# Antibody substitutions against a CopG family protein

The target is a ribbon-helix-helix protein of the CopG family from a Candidatus Bathyarchaeota archaeon. Its site spans helical surfaces and a loop containing adjacent phenylalanines.

Target sequence: MEKVQVNLRIEKDLIEKVDMLVRQGFFKNRTEAFLVALNRLIKDCLKQFLRKKLDKIRQGTEKYPSPTDVIIKMHEEKE

Starting antibody Fv: VH: QVQLVQSGAEVRKPGASVKVSCKASGDGFANYAWSWVRQAPGQGLEWMGSIYPLSGRAAYAQKFQGRVTITADESTSTAYMELSSLRSEDTAIYYCARFDVFLLALDSWGKGTLVTVSS VL: DIQMTQSPSTLSASIGDRVTITCRASEGIGNNLAWYQQKPGKAPKLLIYKASTLFSGAPSRFSGSGSGTDFTLTISSLQPDDFATYYCQQTWRAPETFGGGTKLEIK

A model of the two together, with the target as the first chain:
Amino acid sequence: MEKVQVNLRIEKDLIEKVDMLVRQGFFKNRTEAFLVALNRLIKDCLKQFLRKKLDKIRQGTEKYPSPTDVIIKMHEEKE
Amino acid sequence: QVQLVQSGAEVRKPGASVKVSCKASGDGFANYAWSWVRQAPGQGLEWMGSIYPLSGRAAYAQKFQGRVTITADESTSTAYMELSSLRSEDTAIYYCARFDVFLLALDSWGKGTLVTVSS
Amino acid sequence: DIQMTQSPSTLSASIGDRVTITCRASEGIGNNLAWYQQKPGKAPKLLIYKASTLFSGAPSRFSGSGSGTDFTLTISSLQPDDFATYYCQQTWRAPETFGGGTKLEIK
Repeated sequence: MEKVQVNLRIEKDLIEKVDMLVRQGFFKNRTEAFLVALNRLIKDCLKQFLRKKLDKIRQGTEKYPSPTDVIIKMHEEKE
Repeated sequence: QVQLVQSGAEVRKPGASVKVSCKASGDGFANYAWSWVRQAPGQGLEWMGSIYPLSGRAAYAQKFQGRVTITADESTSTAYMELSSLRSEDTAIYYCARFDVFLLALDSWGKGTLVTVSS
Repeated sequence: DIQMTQSPSTLSASIGDRVTITCRASEGIGNNLAWYQQKPGKAPKLLIYKASTLFSGAPSRFSGSGSGTDFTLTISSLQPDDFATYYCQQTWRAPETFGGGTKLEIK
């Protein structure tokens, strides 16, 4: 999978906390910490999207989406 | 506020393995680290390792590297510690404790699990 | 690994005494030090984190000081409930090692 370089300016206090988590062995490095955070953000957005779809199905206004269709759609958006 | 419920006491023979569980009540399981600390009879506290469920990474004390495996299950809010190739000197109380990454301290402790290793 | 040397290993004191327990790190750890109290048959409990910050619910007679390598826990006026074993722990980096403990006994 192709990788794209991203450059960030981050508050000193925040990055020091990330470095602390790395020293604890909770992340391999800063990059892994950021990737885990990004993946959590996307996962939370997916949960909200699916919750809204299930609410509409419960009200009888929308067909229940296949879990496979939702997973394929999210992978396409990730790329 | 959080309660940590550990599995019951275990008796094992030398060379066996033991797996201890620690179920956390409360929110945010993945956002804390979960540490295992043991205490042999009449002795002090010994840090064994810790897991951060958010990353899935564990860190271990060198002494236990290769014999200890620490895991976590977010769906059940449960941490596990497995110690293999048990020896009599592994007889101890094994504590799980919650590590708050902002306090940098173990702010809540389980009651401990006695593991006895005898022939 | 960071070694934590705690002294004294045993301390005898009377109710009302001012007590000081020390902890020394083998390398600089900033203020990343926690103090725990443990009574016989019970799990430890957190007293102080980040060297000097009192944990919620801990009695105000406990205080901590120090940074870098040298740290102290002070009990300003001993109460009966304070006879216990005290541990320091460095939380700067893994492995997050403990001191050997200080047993505080009634004189």

Antibody residues carry H: (heavy) or L: (light), target residues have no prefix, and numbering is sequential along each chain. All structures and changes in binding were computed rather than measured.

Initially, CDR-H2 and CDR-H3 lay against target Phe26, CDR-H2 also covered Phe27, and CDR-L3 hydrogen-bonded to Arg23 and Gln24. Salt bridges joined H:Arg57 to Glu32 and framework H:Glu74 to Arg40. This design was the first running best, and each round built on the running best of the moment.

## Round 1: H:V101T/F102H and L:R93S

With H:V101T/F102H and L:R93S, the binder was predicted to grip about as tightly as the running best, which stayed in place. H:Thr101 kept valine's contact with Leu21 but lost Phe26. Neither residue at H:102 touched the target steadily, and L:Ser93 met Arg23 as arginine had.

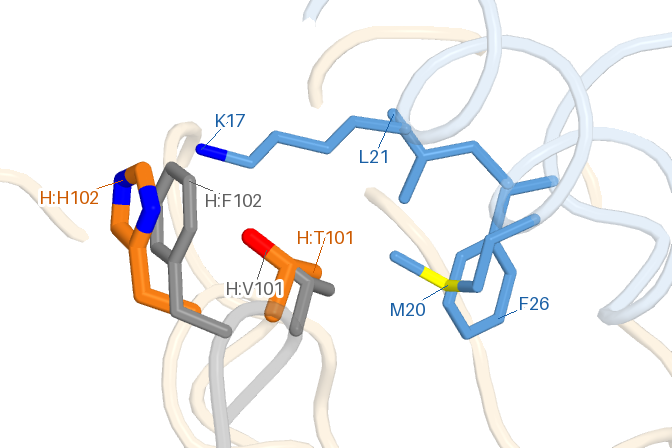
H:V101T/F102H near Lys17, Met20, Leu21 and Phe26, with old side chains gray, new ones orange and target residues blue. Throughout, dashed lines are the polar contacts of just the one model drawn; only those that persist from model to model count as bonds in the text.

## Round 2: H:A33Y/Y52V/V101M

H:A33Y/Y52V/V101M underperformed the running best in the prediction. All the original residues had touched Phe26, and the variant could not be placed reliably. Reshaping several sides of that ring's pocket at once may have spoiled the fit.

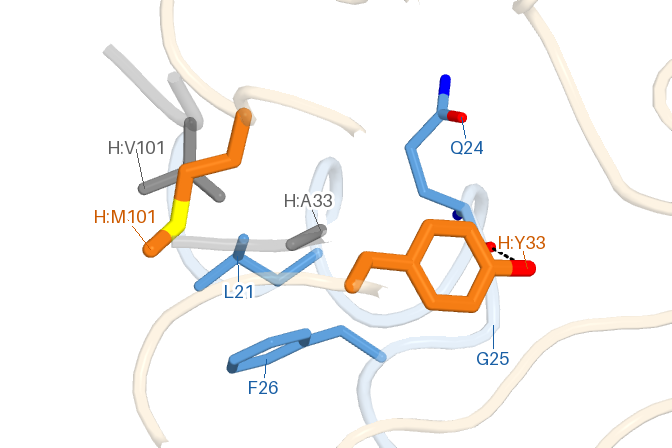
H:A33Y/V101M near Leu21, Gln24 and Phe26.

## Round 3: H:W34Y/Y52F and L:E96Y

H:W34Y/Y52F with L:E96Y was expected to strengthen the complex and became the running best. H:Phe52 kept tyrosine's contacts with Phe26 and Phe27, while L:Tyr96 retained glutamate's hydrogen bond to Gln24 and also bonded its backbone. H:34 made no steady contact either way.

Elsewhere, H:Leu54 reached Val36, H:Phe102 reached Met20 and H:Leu104 reached Gln24, while H:Ala33 and H:Arg57 left Phe26. This round alone could not apportion the gain.

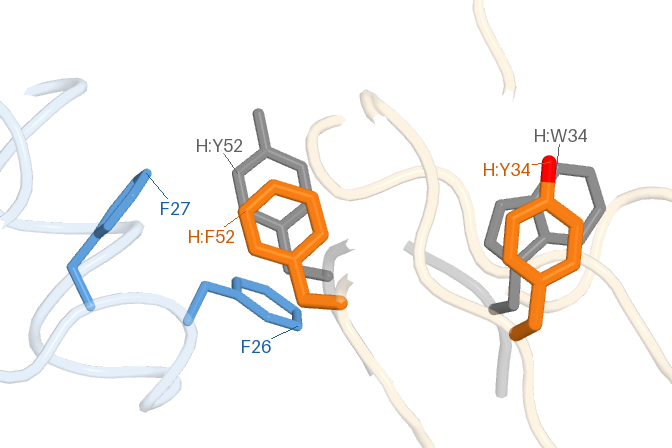
H:W34Y/Y52F with Phe26 and Phe27.

## Round 4: H:L54S/S55F and L:Y96F

The H:L54S/S55F and L:Y96F variant was predicted to bind far worse. H:Ser54 traded leucine's Val36 contact for a backbone hydrogen bond to Arg40. H:Phe55 touched Phe27 and Arg40 but lost serine's bond to the Phe26 backbone, and L:Phe96, lacking a hydroxyl, merely rested against Gln24. The antibody shifted, breaking the H:Glu74 salt bridge. The new contacts apparently could not replace these polar anchors.

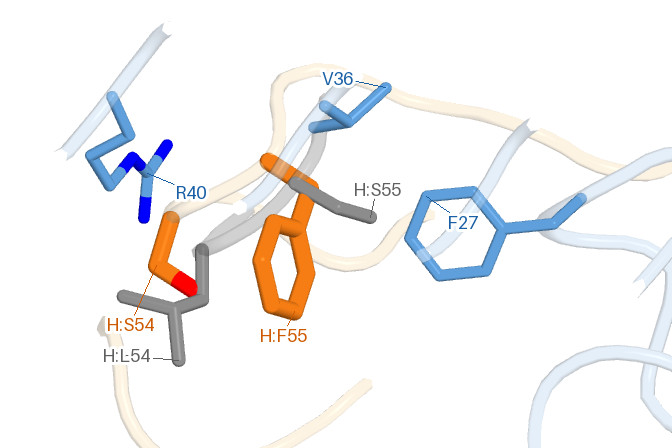
H:L54S/S55F near Phe27, Val36 and Arg40, with the old binder laid onto the new pose.

## Round 5: H:F52I/L104V and L:Y96R

The modelled consequence of H:F52I/L104V with L:Y96R was weaker binding. H:Ile52 held Phe26 but lost Phe27, and the shorter H:Val104 only grazed Gln24. L:Arg96 preserved tyrosine's hydrogen bonds, so reduced packing seemed the likelier cause.

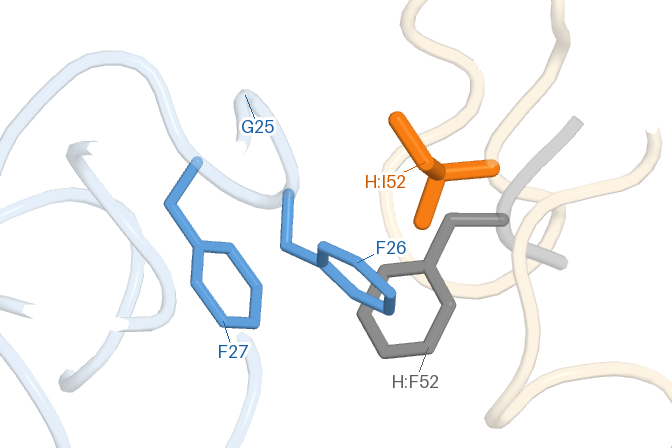
H:F52I beside Gly25, Phe26 and Phe27.

## Round 6: H:F52L

Once H:F52L was made, the predicted grip was looser than the running best's. Leucine still touched Phe26 and Phe27, so no lost partner explained the result. A flat aromatic ring may fit them better than a branched chain.

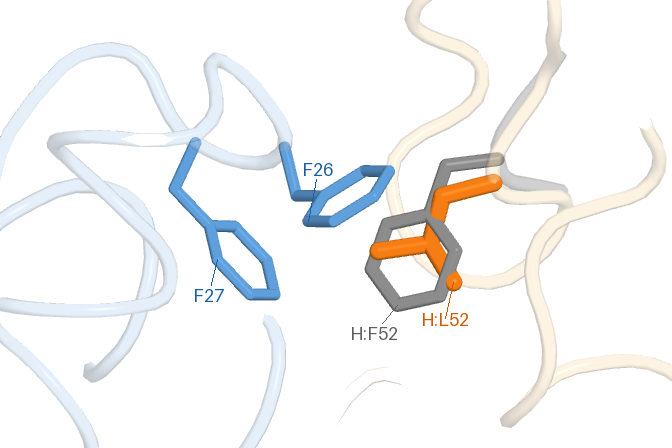
H:F52L beside Phe26 and Phe27.

## Round 7: H:R57K

H:R57K fell short of the running best in computed binding. Lysine retained the Glu32 salt bridge and the contacts with Phe27 and Lys28. Positive charge alone was apparently insufficient, perhaps because arginine's broad guanidinium group offers better bonding geometry.

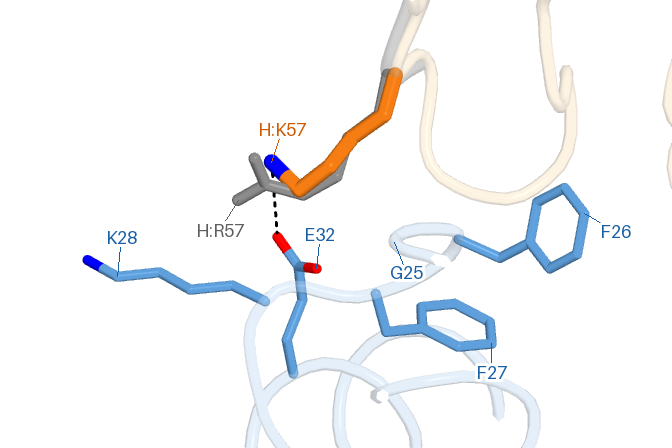
H:R57K among Phe27, Lys28 and Glu32.

## Round 8: H:F52Y

H:F52Y was expected to weaken the complex greatly. Tyrosine still met Phe26 and Phe27, although H:Phe102 lost Met20. The added hydroxyl may have been poorly accommodated in this nonpolar spot. As a lone reversal, it suggested that H:Phe52 had contributed to the gain in round 3.

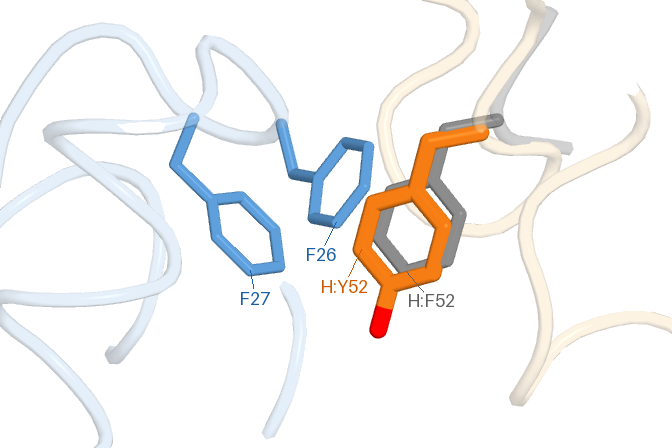
H:F52Y beside Phe26 and Phe27.

## Round 9: H:L54G/R57E/F99T

The H:L54G/R57E/F99T variant bound far worse in the model, and its placement was uncertain. It removed the side chains that had covered Val36 and Phe26 and put a negative charge on Glu32's former partner. Any of these changes could have contributed.

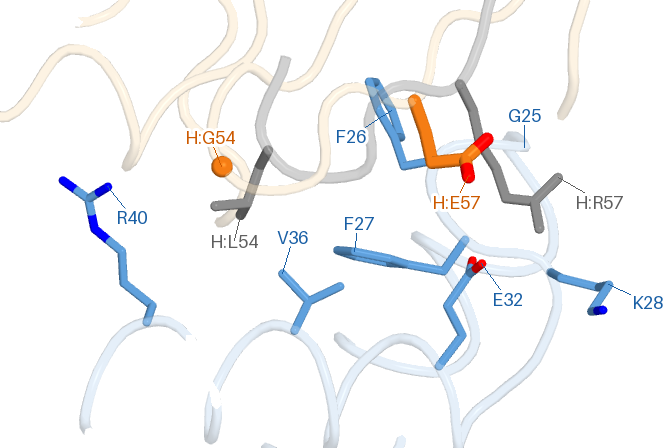
H:L54G/R57E near Phe27, Glu32, Val36 and Arg40.

## Round 10: H:L104R

For H:L104R, the predicted consequence was weakened binding. Arginine touched Met20 instead of leucine's partner Gln24. L:Trp92 and L:Tyr96 also lost hydrogen bonding to Gln24, suggesting that leucine had helped position it for the light chain.

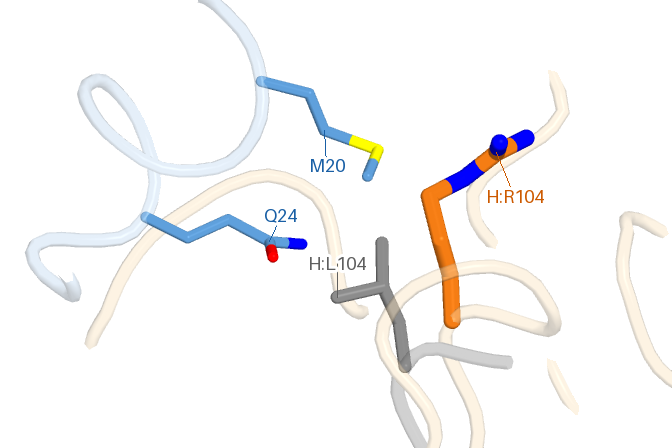
H:L104R near Met20 and Gln24.

## Round 11: H:L54W/R57F and L:W92N

With H:L54W/R57F and L:W92N, the binder was expected to hold far more loosely. No dependable binding arrangement emerged. Phenylalanine could not replace arginine's salt bridge to Glu32, but the bulk added at H:54 and the ring removed beside Arg23 were also possible causes.

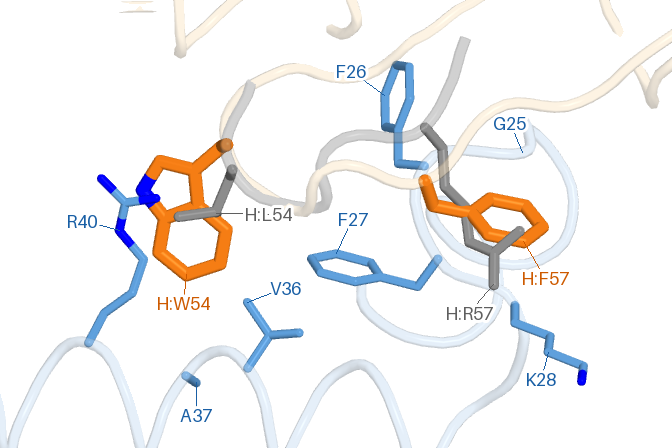
H:L54W/R57F near Phe27, Lys28, Val36 and Arg40.

## Round 12: H:L104G

H:L104G was computed to underperform the running best. Glycine made no steady contact, and the same light-chain bonds to Gln24 vanished as in round 10. A long charged side chain and none at all had the same effect, supporting a bracing role for leucine.

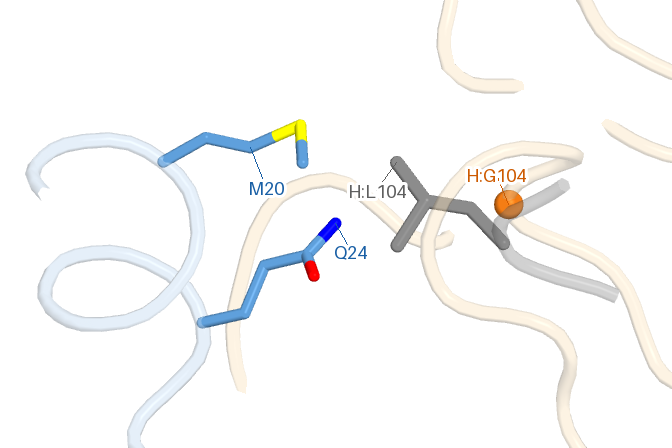
H:L104G near Met20 and Gln24.

## Round 13: H:R57G and L:W92L/Y96F

H:R57G with L:W92L/Y96F was expected to leave the complex much weaker. H:Gly57 lost Phe27, Lys28 and Glu32. L:Leu92 kept the backbone bond to Gln24 but lost Arg23, and L:Phe96 scarcely reached Gln24. Removing polar anchors from both chains probably explained the drop.

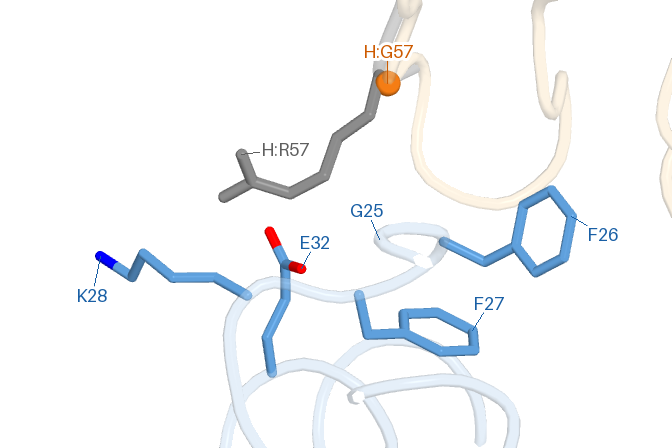
H:R57G near Phe27, Lys28 and Glu32.

## Round 14: L:W92S

The L:W92S variant was predicted to bind better and became the running best. Serine gave up tryptophan's Arg23 contacts but kept the backbone bond to Gln24. H:Leu54 gained Phe27, and H:Ala33 regained Phe26, though the latter had also happened in weaker variants. The local contacts did not explain the improvement.

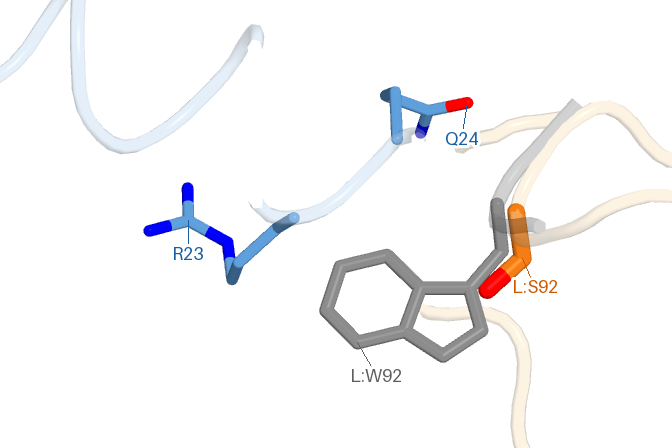
L:W92S beside Arg23 and Gln24.

## Round 15: H:L54Y/F99L and L:S92W

The predicted consequence of H:L54Y/F99L with L:S92W was stronger binding, making this the running best. H:Tyr54 kept leucine's contacts with Phe27, Val36 and Arg40 and added Ala37, while its backbone and that of H:Pro53 gained hydrogen bonds to Arg40. H:Leu99 touched Phe26 as phenylalanine had, and the restored L:Trp92 recovered Arg23. Broader coverage of the helix by tyrosine was a plausible cause, but was never isolated.

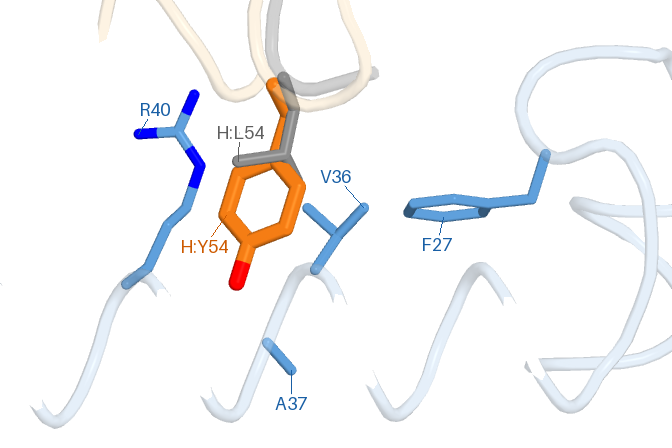
H:L54Y among Phe27, Val36, Ala37 and Arg40.

## Round 16: H:F52I

Once H:F52I was made, the modelled grip was far looser than the running best's. As in round 5, isoleucine kept Phe26 but lost Phe27. H:Arg57 also lost its packing against Glu32, and a bond gained between L:Tyr96 and the Gln24 backbone apparently did not compensate.

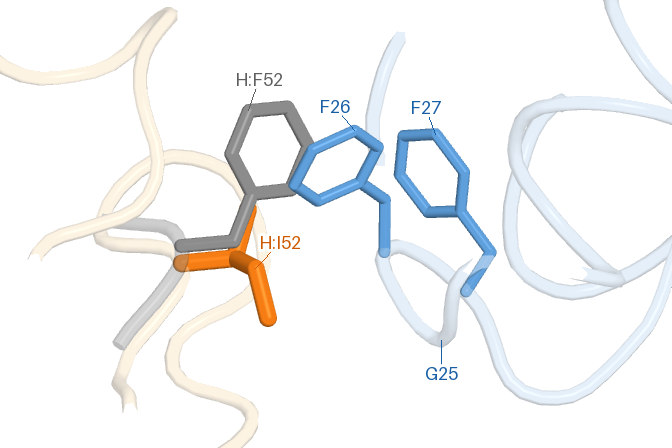
H:F52I beside Gly25, Phe26 and Phe27.

## Round 17: H:Y54H/R57Y/V101T

H:Y54H/R57Y/V101T performed far below the running best in the prediction and could not be positioned with confidence. The original residues had covered the Val36 to Arg40 patch, paired with Glu32, and touched Leu21 and Phe26. H:V101T had been tolerated within round 1, which cast more suspicion on the CDR-H2 substitutions.

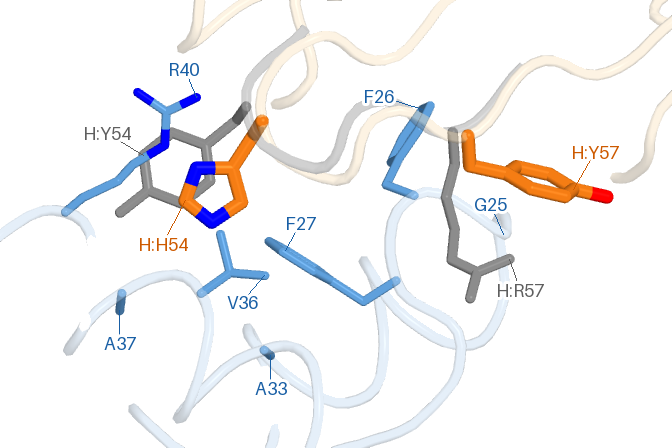
H:Y54H/R57Y near Phe27, Val36, Ala37 and Arg40, with the variant laid onto the earlier design's pose.

## The resulting design

The best design came from round 15 and differed from the start by H:W34Y/Y52F/L54Y/F99L and L:E96Y. It was predicted to bind far better than the start, with a confidently modelled interface.

Final sequence: VH: QVQLVQSGAEVRKPGASVKVSCKASGDGFANYAYSWVRQAPGQGLEWMGSIFPYSGRAAYAQKFQGRVTITADESTSTAYMELSSLRSEDTAIYYCARLDVFLLALDSWGKGTLVTVSS VL: DIQMTQSPSTLSASIGDRVTITCRASEGIGNNLAWYQQKPGKAPKLLIYKASTLFSGAPSRFSGSGSGTDFTLTISSLQPDDFATYYCQQTWRAPYTFGGGTKLEIK

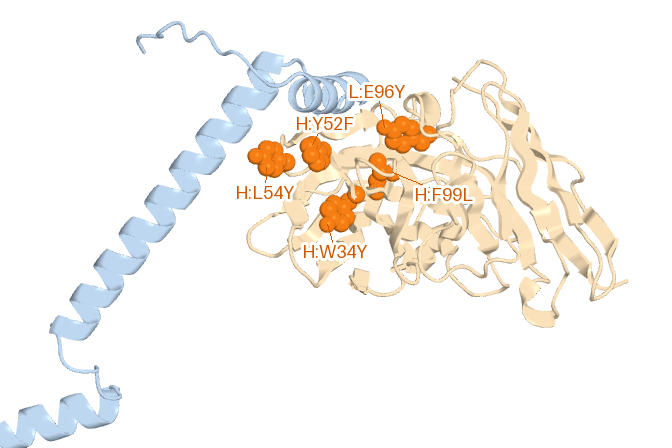
The final complex, with the target pale blue, the binder pale orange and side chains that differ from the start as orange spheres.

## What the target wants

The predictions favored a nonpolar pocket around Phe26 and Phe27, with phenylalanine at H:52, where leucine, isoleucine and tyrosine all fared worse. H:Leu99 and H:Val101 completed the pocket around Phe26. They also favored arginine at H:57 against Glu32, where even lysine fell short.

At Gln24, the favored arrangement combined leucine at H:104, a hydrogen-bonding side chain such as tyrosine at L:96, and backbone bonds from L:91 and L:92. Tryptophan was not essential at L:92. The best design also spread H:Tyr54 across Val36, Ala37 and Arg40, and kept H:Ser55 bonded to the Phe26 backbone and H:Glu74 paired with Arg40, though none of these was tested alone.

The changes to avoid, on these predictions, were replacing H:Phe52 or H:Arg57 and shrinking or charging H:104. Phenylalanine at L:96, which cannot hydrogen-bond through its side chain, appeared only in combinations predicted to bind far worse.